# A nanobody against a DCC1-like oxidoreductase

The target is a DCC1-like thiol-disulfide oxidoreductase family protein from an unclassified Pelagicoccus. Its site spans an exposed N-terminal strand, an adjoining hydrophobic patch and a charged helical flank.

Target sequence: MRSRKTDVLPLERPLLVWDGDCDFCKRCVLLWRRLVKQNVDDCPYQECSMQLDSVSSEQFARRVYLLEPGGNHLGGASAVYRSLASTRLRFLDRLYSKSHTFAAISETVYAFVARHRSVFSELLGALLPKKA

Starting nanobody: QVQLQESGGGLVQAGGSLRLSCAASGSTSSFYYMGWYRQAPGKQRELVAHSYSWGDPDYADSVKGRFTISRDNAKNTVYLQMNSLKPEDTAVYYCNAREYLRGLLTAVYWGQGTQVTVSS

Predicted starting complex, target first:
């Protein structure tokens, strides 16, 4: 009988998992939400790490992950680009999959930005006006 | 066993207000999604308002500016404040909640519904 619990279903949409204790990550996610709207969900790993037990909290803290309904997951720049595939920026995902050079540069840039989060958090703060 | 119970429905004159509540029991964690749906006689169930725990609320066009969804995470309760009610808002209102489960799964729960009747 379905009356007690109704349904247990796979994820409805891709899920971007980010570090809820990271101010830089939070600012990035706020901007990213404007682009993806309702096509991709997001969740701080502190609330949803059970979705992917094979990835530790330390790994989630180092980079973002995208969990796809079919069971696949991506990390780093690839996750970001795939999450934007439903938007006008979808060419980034396509280029990532077609060009090894573009993928390598993308992951290098991602890792550099992630390593220097405090600097980029200050720069991103300047791009997110509080009242203007 | 998670169960959702709606309350706050009733009969009200057009232009009036009601506040619906949906209390969850049996849950050990927060829901990532809570929403209100309604079904008028002879019609299909439709979304009224919903909220992801990390996002802004979203509303059906027919209720924007009149209805407000809110949450009390400490009580695992979601509310629907319904102002400027119209006869076309007459329906059974259902609560929907969703939580993450292990293994890329989700659980989707429905309440039994509460009747809202708006008389002219």
């Amino acid at each position: 009988m379905r009356s007690r619990k109704t349904d247990v279903l796979p994820l409805e949409r891709p899920l971007l998992v980010w570090d809820g204790d990271c101010d830089f990550c939070k600012r990035c996610v706020l901007l990213w939400r404007r682009l993806v709207k309702q096509n991709v969900d997001d969740c701080p790993y502190q609330e949803c790490s059970m979705q992917l037990d094979s990835v530790s909290s330390e790994q989630f803290a180092r980079r973002v992950y995208l969990l796809e309904p079919g069971g696949n997951h991506l990390g780093g720049a690839s996750a970001v680009y795939r999450s934007l595939a439903s938007t006008r920026l979808r060419f980034l995902d396509r280029l990532y999959s077609k060009s090894h050079t573009f993928a390598a540069i993308s992951e290098t840039v991602y890792a550099f930005v992630a390593r220097h989060r405090s600097v980029f958090s200050e720069l991103l703060g300047a791009l997110l006006p509080k009242k203007a | 066993q998670v169960q959702l119970q709606e309350s706050g429905g009733g009969l009200v004159q057009a232009g009036g207000s009601l506040r619906l509540s949906c209390a969850a029991s049996g849950s050990t964690s927060s829901f990532y999604y809570m929403g209100w749906y309604r079904q008028a006689p002879g019609k299909q169930r439709e979304l009224v308002a919903h909220s992801y725990s990390w996002g802004d609320p979203d509303y059906a066009d027919s209720v924007k500016g009149r209805f407000t969804i809110s949450r009390d995470n400490a009580k695992n309760t979601v509310y629907l404040q319904m102002n400027s009610l119209k006869p076309e808002d007459t329906a059974v209102y259902y609560c929907n909640a969703r939580e993450y489960l292990r293994g890329l799964l989700t659980a989707v729960y429905w309440g039994q519904g509460t009747q809202v009747t708006v008389s002219s």

Numbering runs sequentially along each chain, without antibody conventions. All structures and binding effects here come from computational prediction, not laboratory measurement.

Initially, the binder's CDR3 pairs its backbone with the target's D7, L9 and L11, while CDR2 lays W54 against the target's R33 and D42 to P44. Each variant is compared with the parent sequence, the best design so far.

## CDR3 and the hydrophobic patch

Once S to R at position 30, H to N at 50, R to P at 102 and T to V at 106 are adopted, the binder is predicted to bind more tightly. V106 keeps the backbone hydrogen bond to the target's L9 and adds nonpolar packing there, while P102 gives up a salt bridge to the target's D53. Positions 30 and 50 make no steady contact. The packing may help, though no mutation is isolated; all four carry forward.

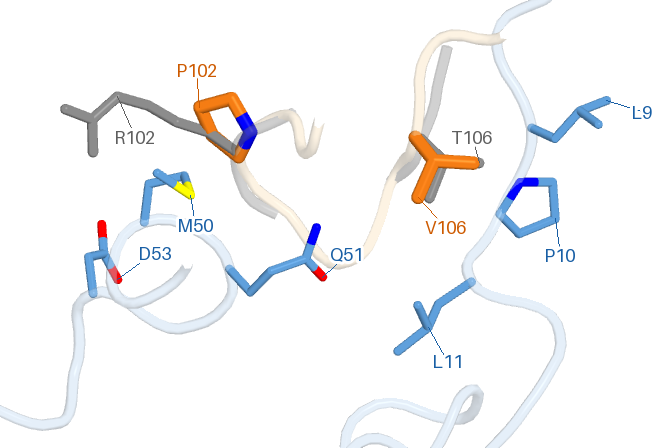
T106V and R102P near the target's L9, M50 and D53, with old side chains gray, new ones orange and target residues blue. The close-ups each come from a single predicted structure, whose polar contacts are dashed; the text follows the consensus of the predictions, so the two can differ.

Combining S to N at position 53, L to F at 101, L to D at 104 and Y to F at 109 greatly weakens predicted affinity. No reliable complex emerges. The parent's L104 nestles against the target's L11, L67 and G71, where burying a carboxylate is plausibly costly.

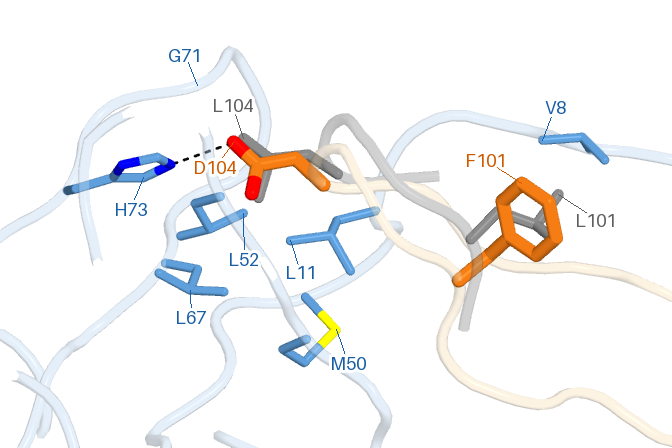
L104D and L101F with the target's V8, L11 and L67.

Adding G to T at position 55 and Y to Q at 100 should make binding much weaker. The binder finds no convincing placement. G55 only grazes the target's R33, but Y100 covers the target's L15, C43 and C48, which makes the lost ring the likelier cause.

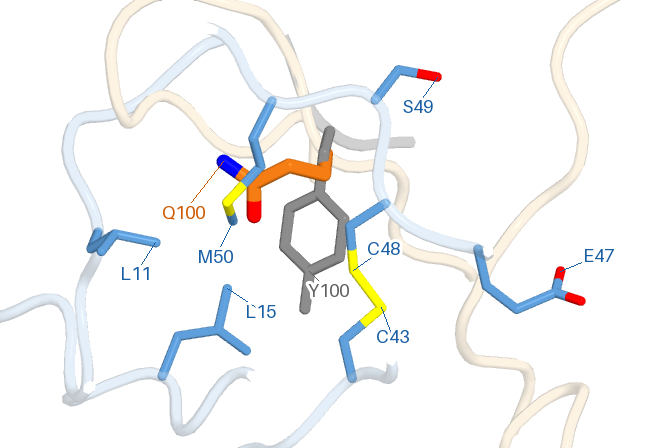
Y100Q with the target's L15, C43 and C48.

With D to N at position 56, Y to H at 100, L to I at 104 and Y to F at 109, modelled binding strength falls far below the parent's. The docking is again uncertain. Histidine is smaller and more polar than tyrosine, and isoleucine branches near the backbone, so either could spoil the packing.

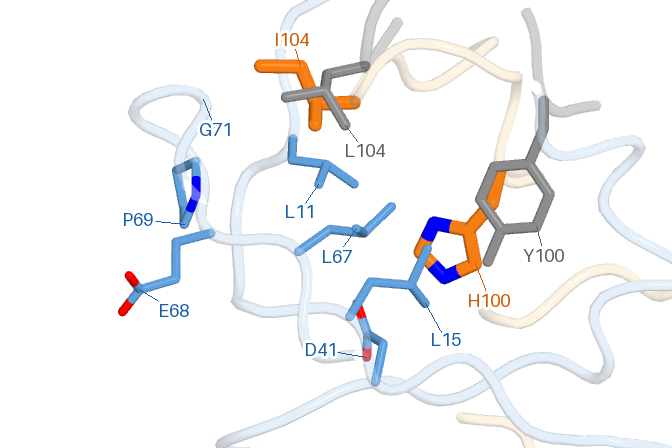
L104I and Y100H with the target's L11, L15 and L67.

With Y to K at position 100 alone, binding is expected to decrease sharply. No dependable pose survives. This isolates position 100 and suggests that the patch wants a broad nonpolar face, which a flexible, charged chain cannot supply.

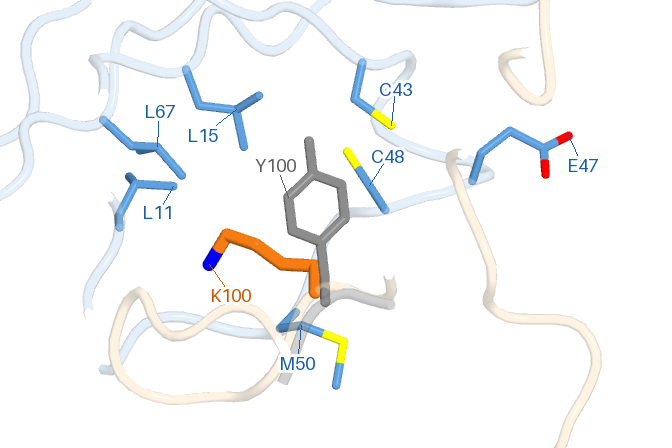
Y100K with the target's L15, C43 and C48.

Once D to N at position 58, Y to N at 100, P to L at 102 and L to V at 104 are introduced, the binder is predicted to bind far more loosely. The complex is poorly defined. Positions 58 and 102 are peripheral in the parent, so shrinking both packing residues, Y100 and L104, probably matters more.

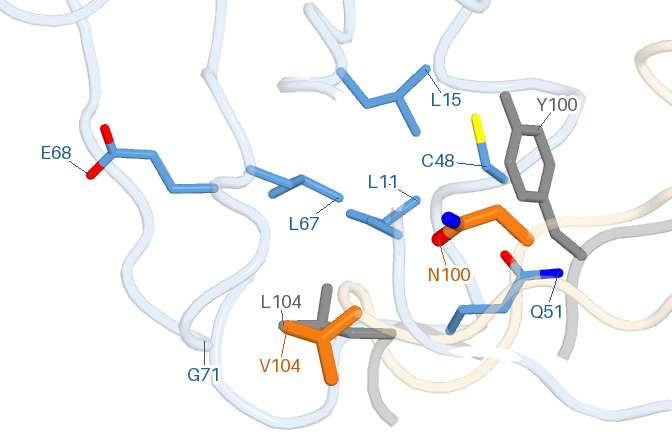
L104V and Y100N with the target's L11, L15 and L67.

## CDR1, CDR2 and the rim of the patch

Changing Y to L at position 52 leaves predicted affinity about as it is. The tyrosine only brushes the target's R13 and D41, and leucine finds no steady partner. Some CDR3 contacts with the target's Q51 also vanish, apparently at little cost. The parent stays.

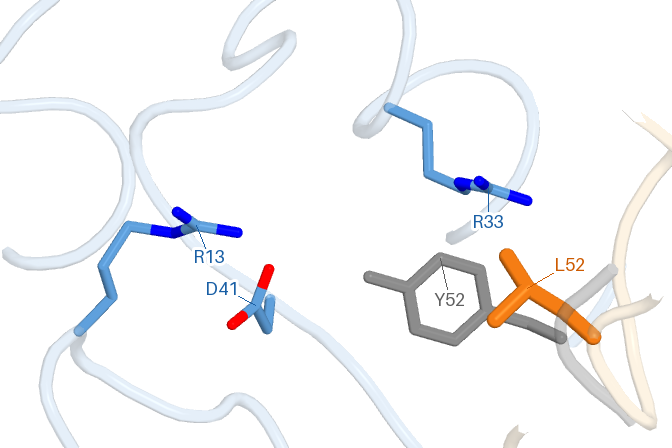
Y52L with the target's R13, R33 and D41.

Adding W to Q at position 54 and L to Y at 104 should make binding tighter. Y104 keeps leucine's contacts with the target's L11, L67 and G71, and adds hydrogen bonds to the G71 backbone and H73. Q54 trades tryptophan's packing on the target's D42 to P44 for contacts with K26, R33 and E47. The pose shifts, and the binder's Y32 now hydrogen-bonds to the target's R33 and D42. Both mutations are kept, with the credit unresolved.

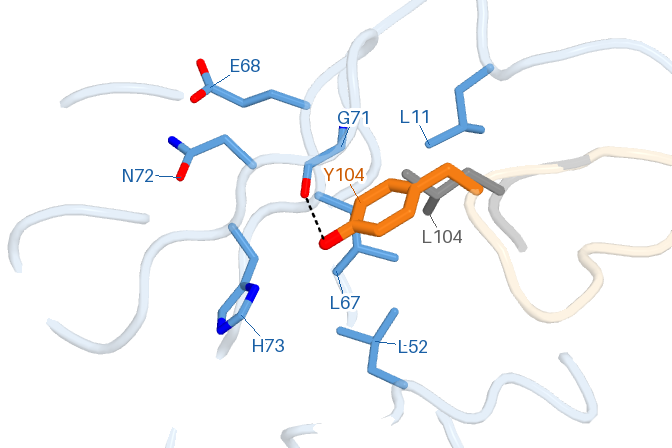
L104Y with the target's L11, L67, G71 and H73.

For Y to G at position 33, Q to W at 54, Y to L at 104 and V to T at 106, computed binding strength is lower than the parent's. Glycine loses Y33's hydrogen bond to the target's D42 backbone, and leucine cannot make Y104's side-chain hydrogen bonds. The pose moves, and the binder's Y32 releases the target's R33 and D42. Any of these losses could contribute.

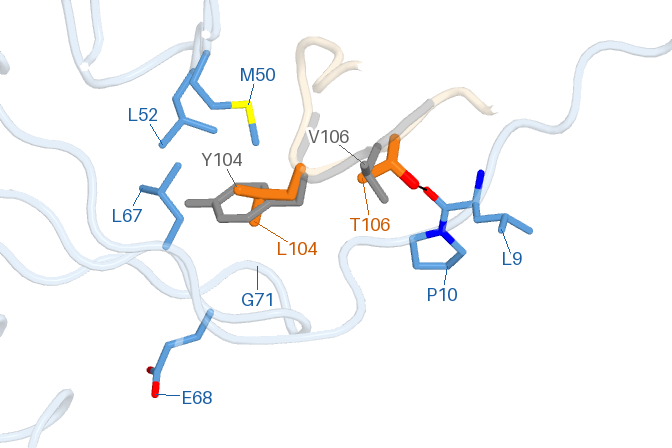
Y104L and V106T with the target's L9, L67 and G71.

With Y to F at position 100 and Y to V at 104, binding is expected to drop steeply. F100 packs much as before but cannot hydrogen-bond to the target's D41. V104 keeps its backbone pairing yet no longer reaches the target's N72 and H73. The binder's Y32 also loses its hydrogen bonds, so the damage seems to spread.

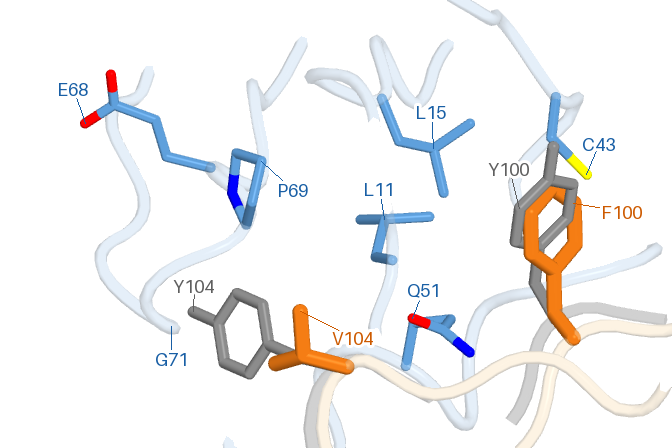
Y104V and Y100F with the target's L11, L15 and G71.

Once Y to F at position 32 and V to L at 106 are made, the binder is predicted to bind more loosely. Without its hydroxyl, F32 loses the hydrogen bonds to the target's R33 and D42 and merely skims C43. L106 stops packing against the target's L9. The hydroxyl may anchor the ring, though this pair cannot prove it.

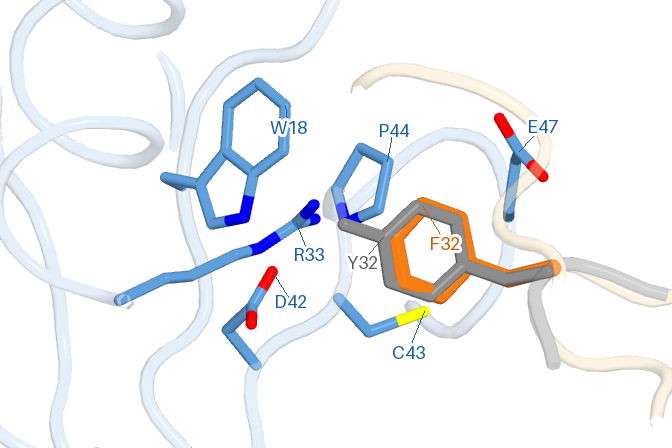
Y32F with the target's R33, D42 and C43.

Changing Y to D at position 52 improves predicted affinity. Where tyrosine simply rests on the target's R33, aspartate forms salt bridges with both K26 and R33. The binder's D56 also pairs with K26, and its Y33 hydrogen-bonds to the target's R33 and D42. Leucine here was neutral, albeit in an earlier pose, so charge complementarity is the likely gain. D52 joins the parent sequence.

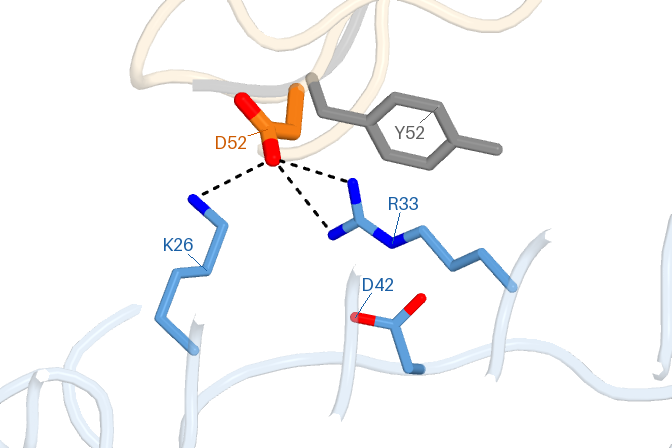
Y52D with the target's K26, R33 and D42.

## Along CDR3 and the target's edge strand

Adding Y to N at position 33, R to E at 98, Y to T at 100 and Y to K at 104 should make binding far weaker. No trustworthy pose results. The variant strips rings from the target's D42, L15 and L67 surfaces and reverses the charge facing its D41, too much at once to assign blame.

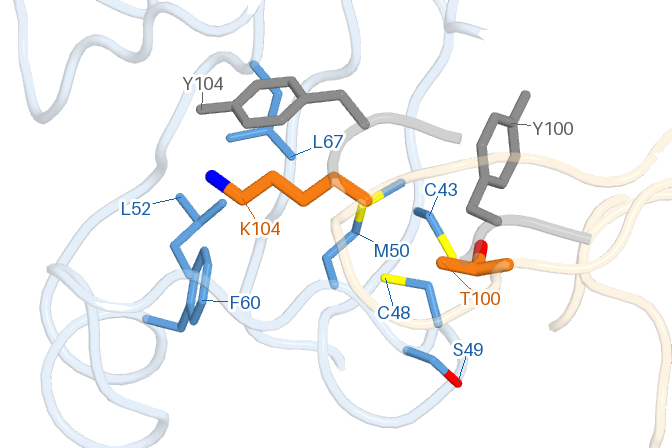
Y104K and Y100T, laid onto the parent's pose, with the target's C43, C48 and L67.

For R to H at position 98 and V to Y at 108, modelled binding strength is higher than the parent's. R98 forms a salt bridge with the target's D41 but sits near its like-charged R13; histidine does neither. Y108 keeps the backbone pairing with the target's D7 and adds packing on L9. Relieved repulsion, extra packing or both may outweigh the lost bridge and the hydrogen bonds dropped by the binder's Y32 and Y100. Both mutations carry forward.

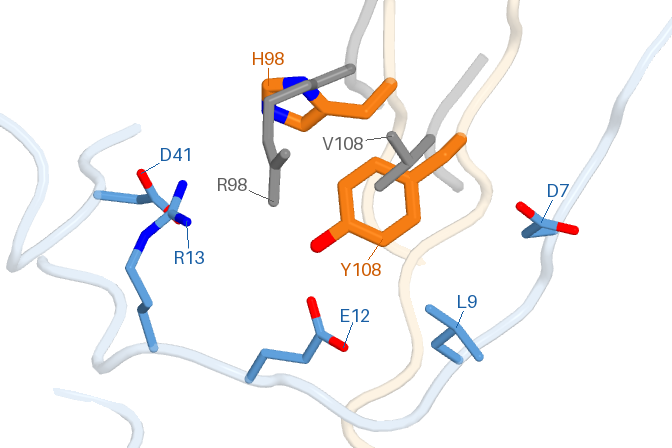
V108Y and R98H with the target's D7, L9, R13 and D41.

With L to R at position 101, binding is expected to stay about level. Either side chain only glances off the target's V8 and M50, so the position is probably exposed enough to tolerate charge. The parent keeps leucine.

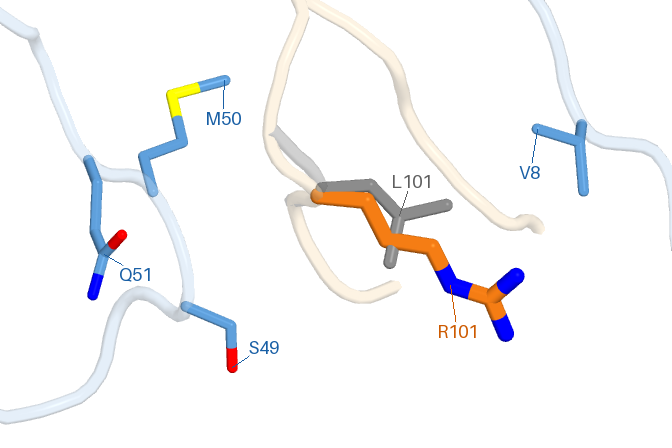
L101R with the target's V8 and M50.

Once D to T at position 58 and Y to F at 100 are introduced, the binder is predicted to bind more loosely. T58 loses a marginal contact with the target's Q38, while F100 retains the patch and adds a backbone hydrogen bond to the target's S49. These contacts do not explain the decline, and the parent stands.

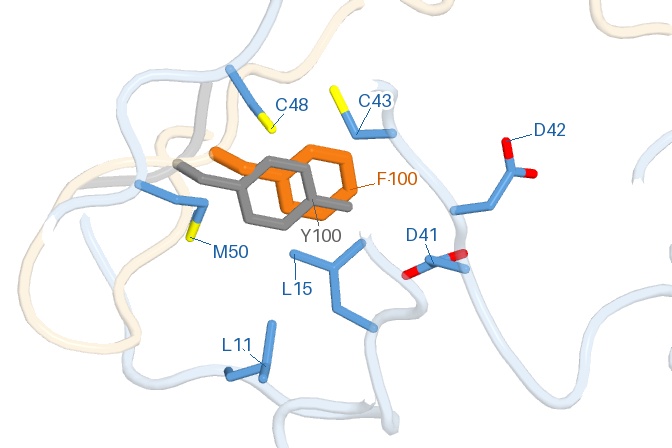
Y100F with the target's L11, L15, C43 and C48.

## The whole interface

The best design carries R30, N50, D52, Q54, H98, P102, Y104, V106 and Y108. Its interface is confidently modelled, and its predicted binding is far stronger than the starting nanobody's.

Final sequence: QVQLQESGGGLVQAGGSLRLSCAASGSTSRFYYMGWYRQAPGKQRELVANSDSQGDPDYADSVKGRFTISRDNAKNTVYLQMNSLKPEDTAVYYCNAHEYLPGYLVAYYWGQGTQVTVSS

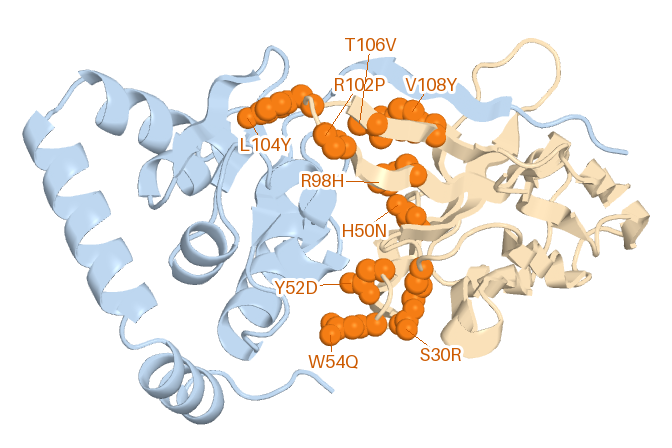
The final complex, target pale blue and binder pale orange, with side chains that differ from the start as orange spheres.

The predictions favor a binder that pairs its backbone with the target's K5, D7, L9 and L11 through positions 110, 108, 106 and 104, with valine at 106 and tyrosine at 108 packing alongside. They favor tyrosine at 100, over the target's L15, C43 and C48, and at 104, where it can pack on L67 and hydrogen-bond to the G71 backbone. On the charged flank, the binder's D52 and D56 complement the target's K26, with D52 also bridging to R33, while the binder's Y32 and Y33 supply rings and hydroxyls around the target's R33 and D42.

Position 101 appears permissive. The main things to avoid are replacing Y100, especially with a polar or charged residue, and putting small or charged side chains at 104, although most of that evidence comes from combined mutations.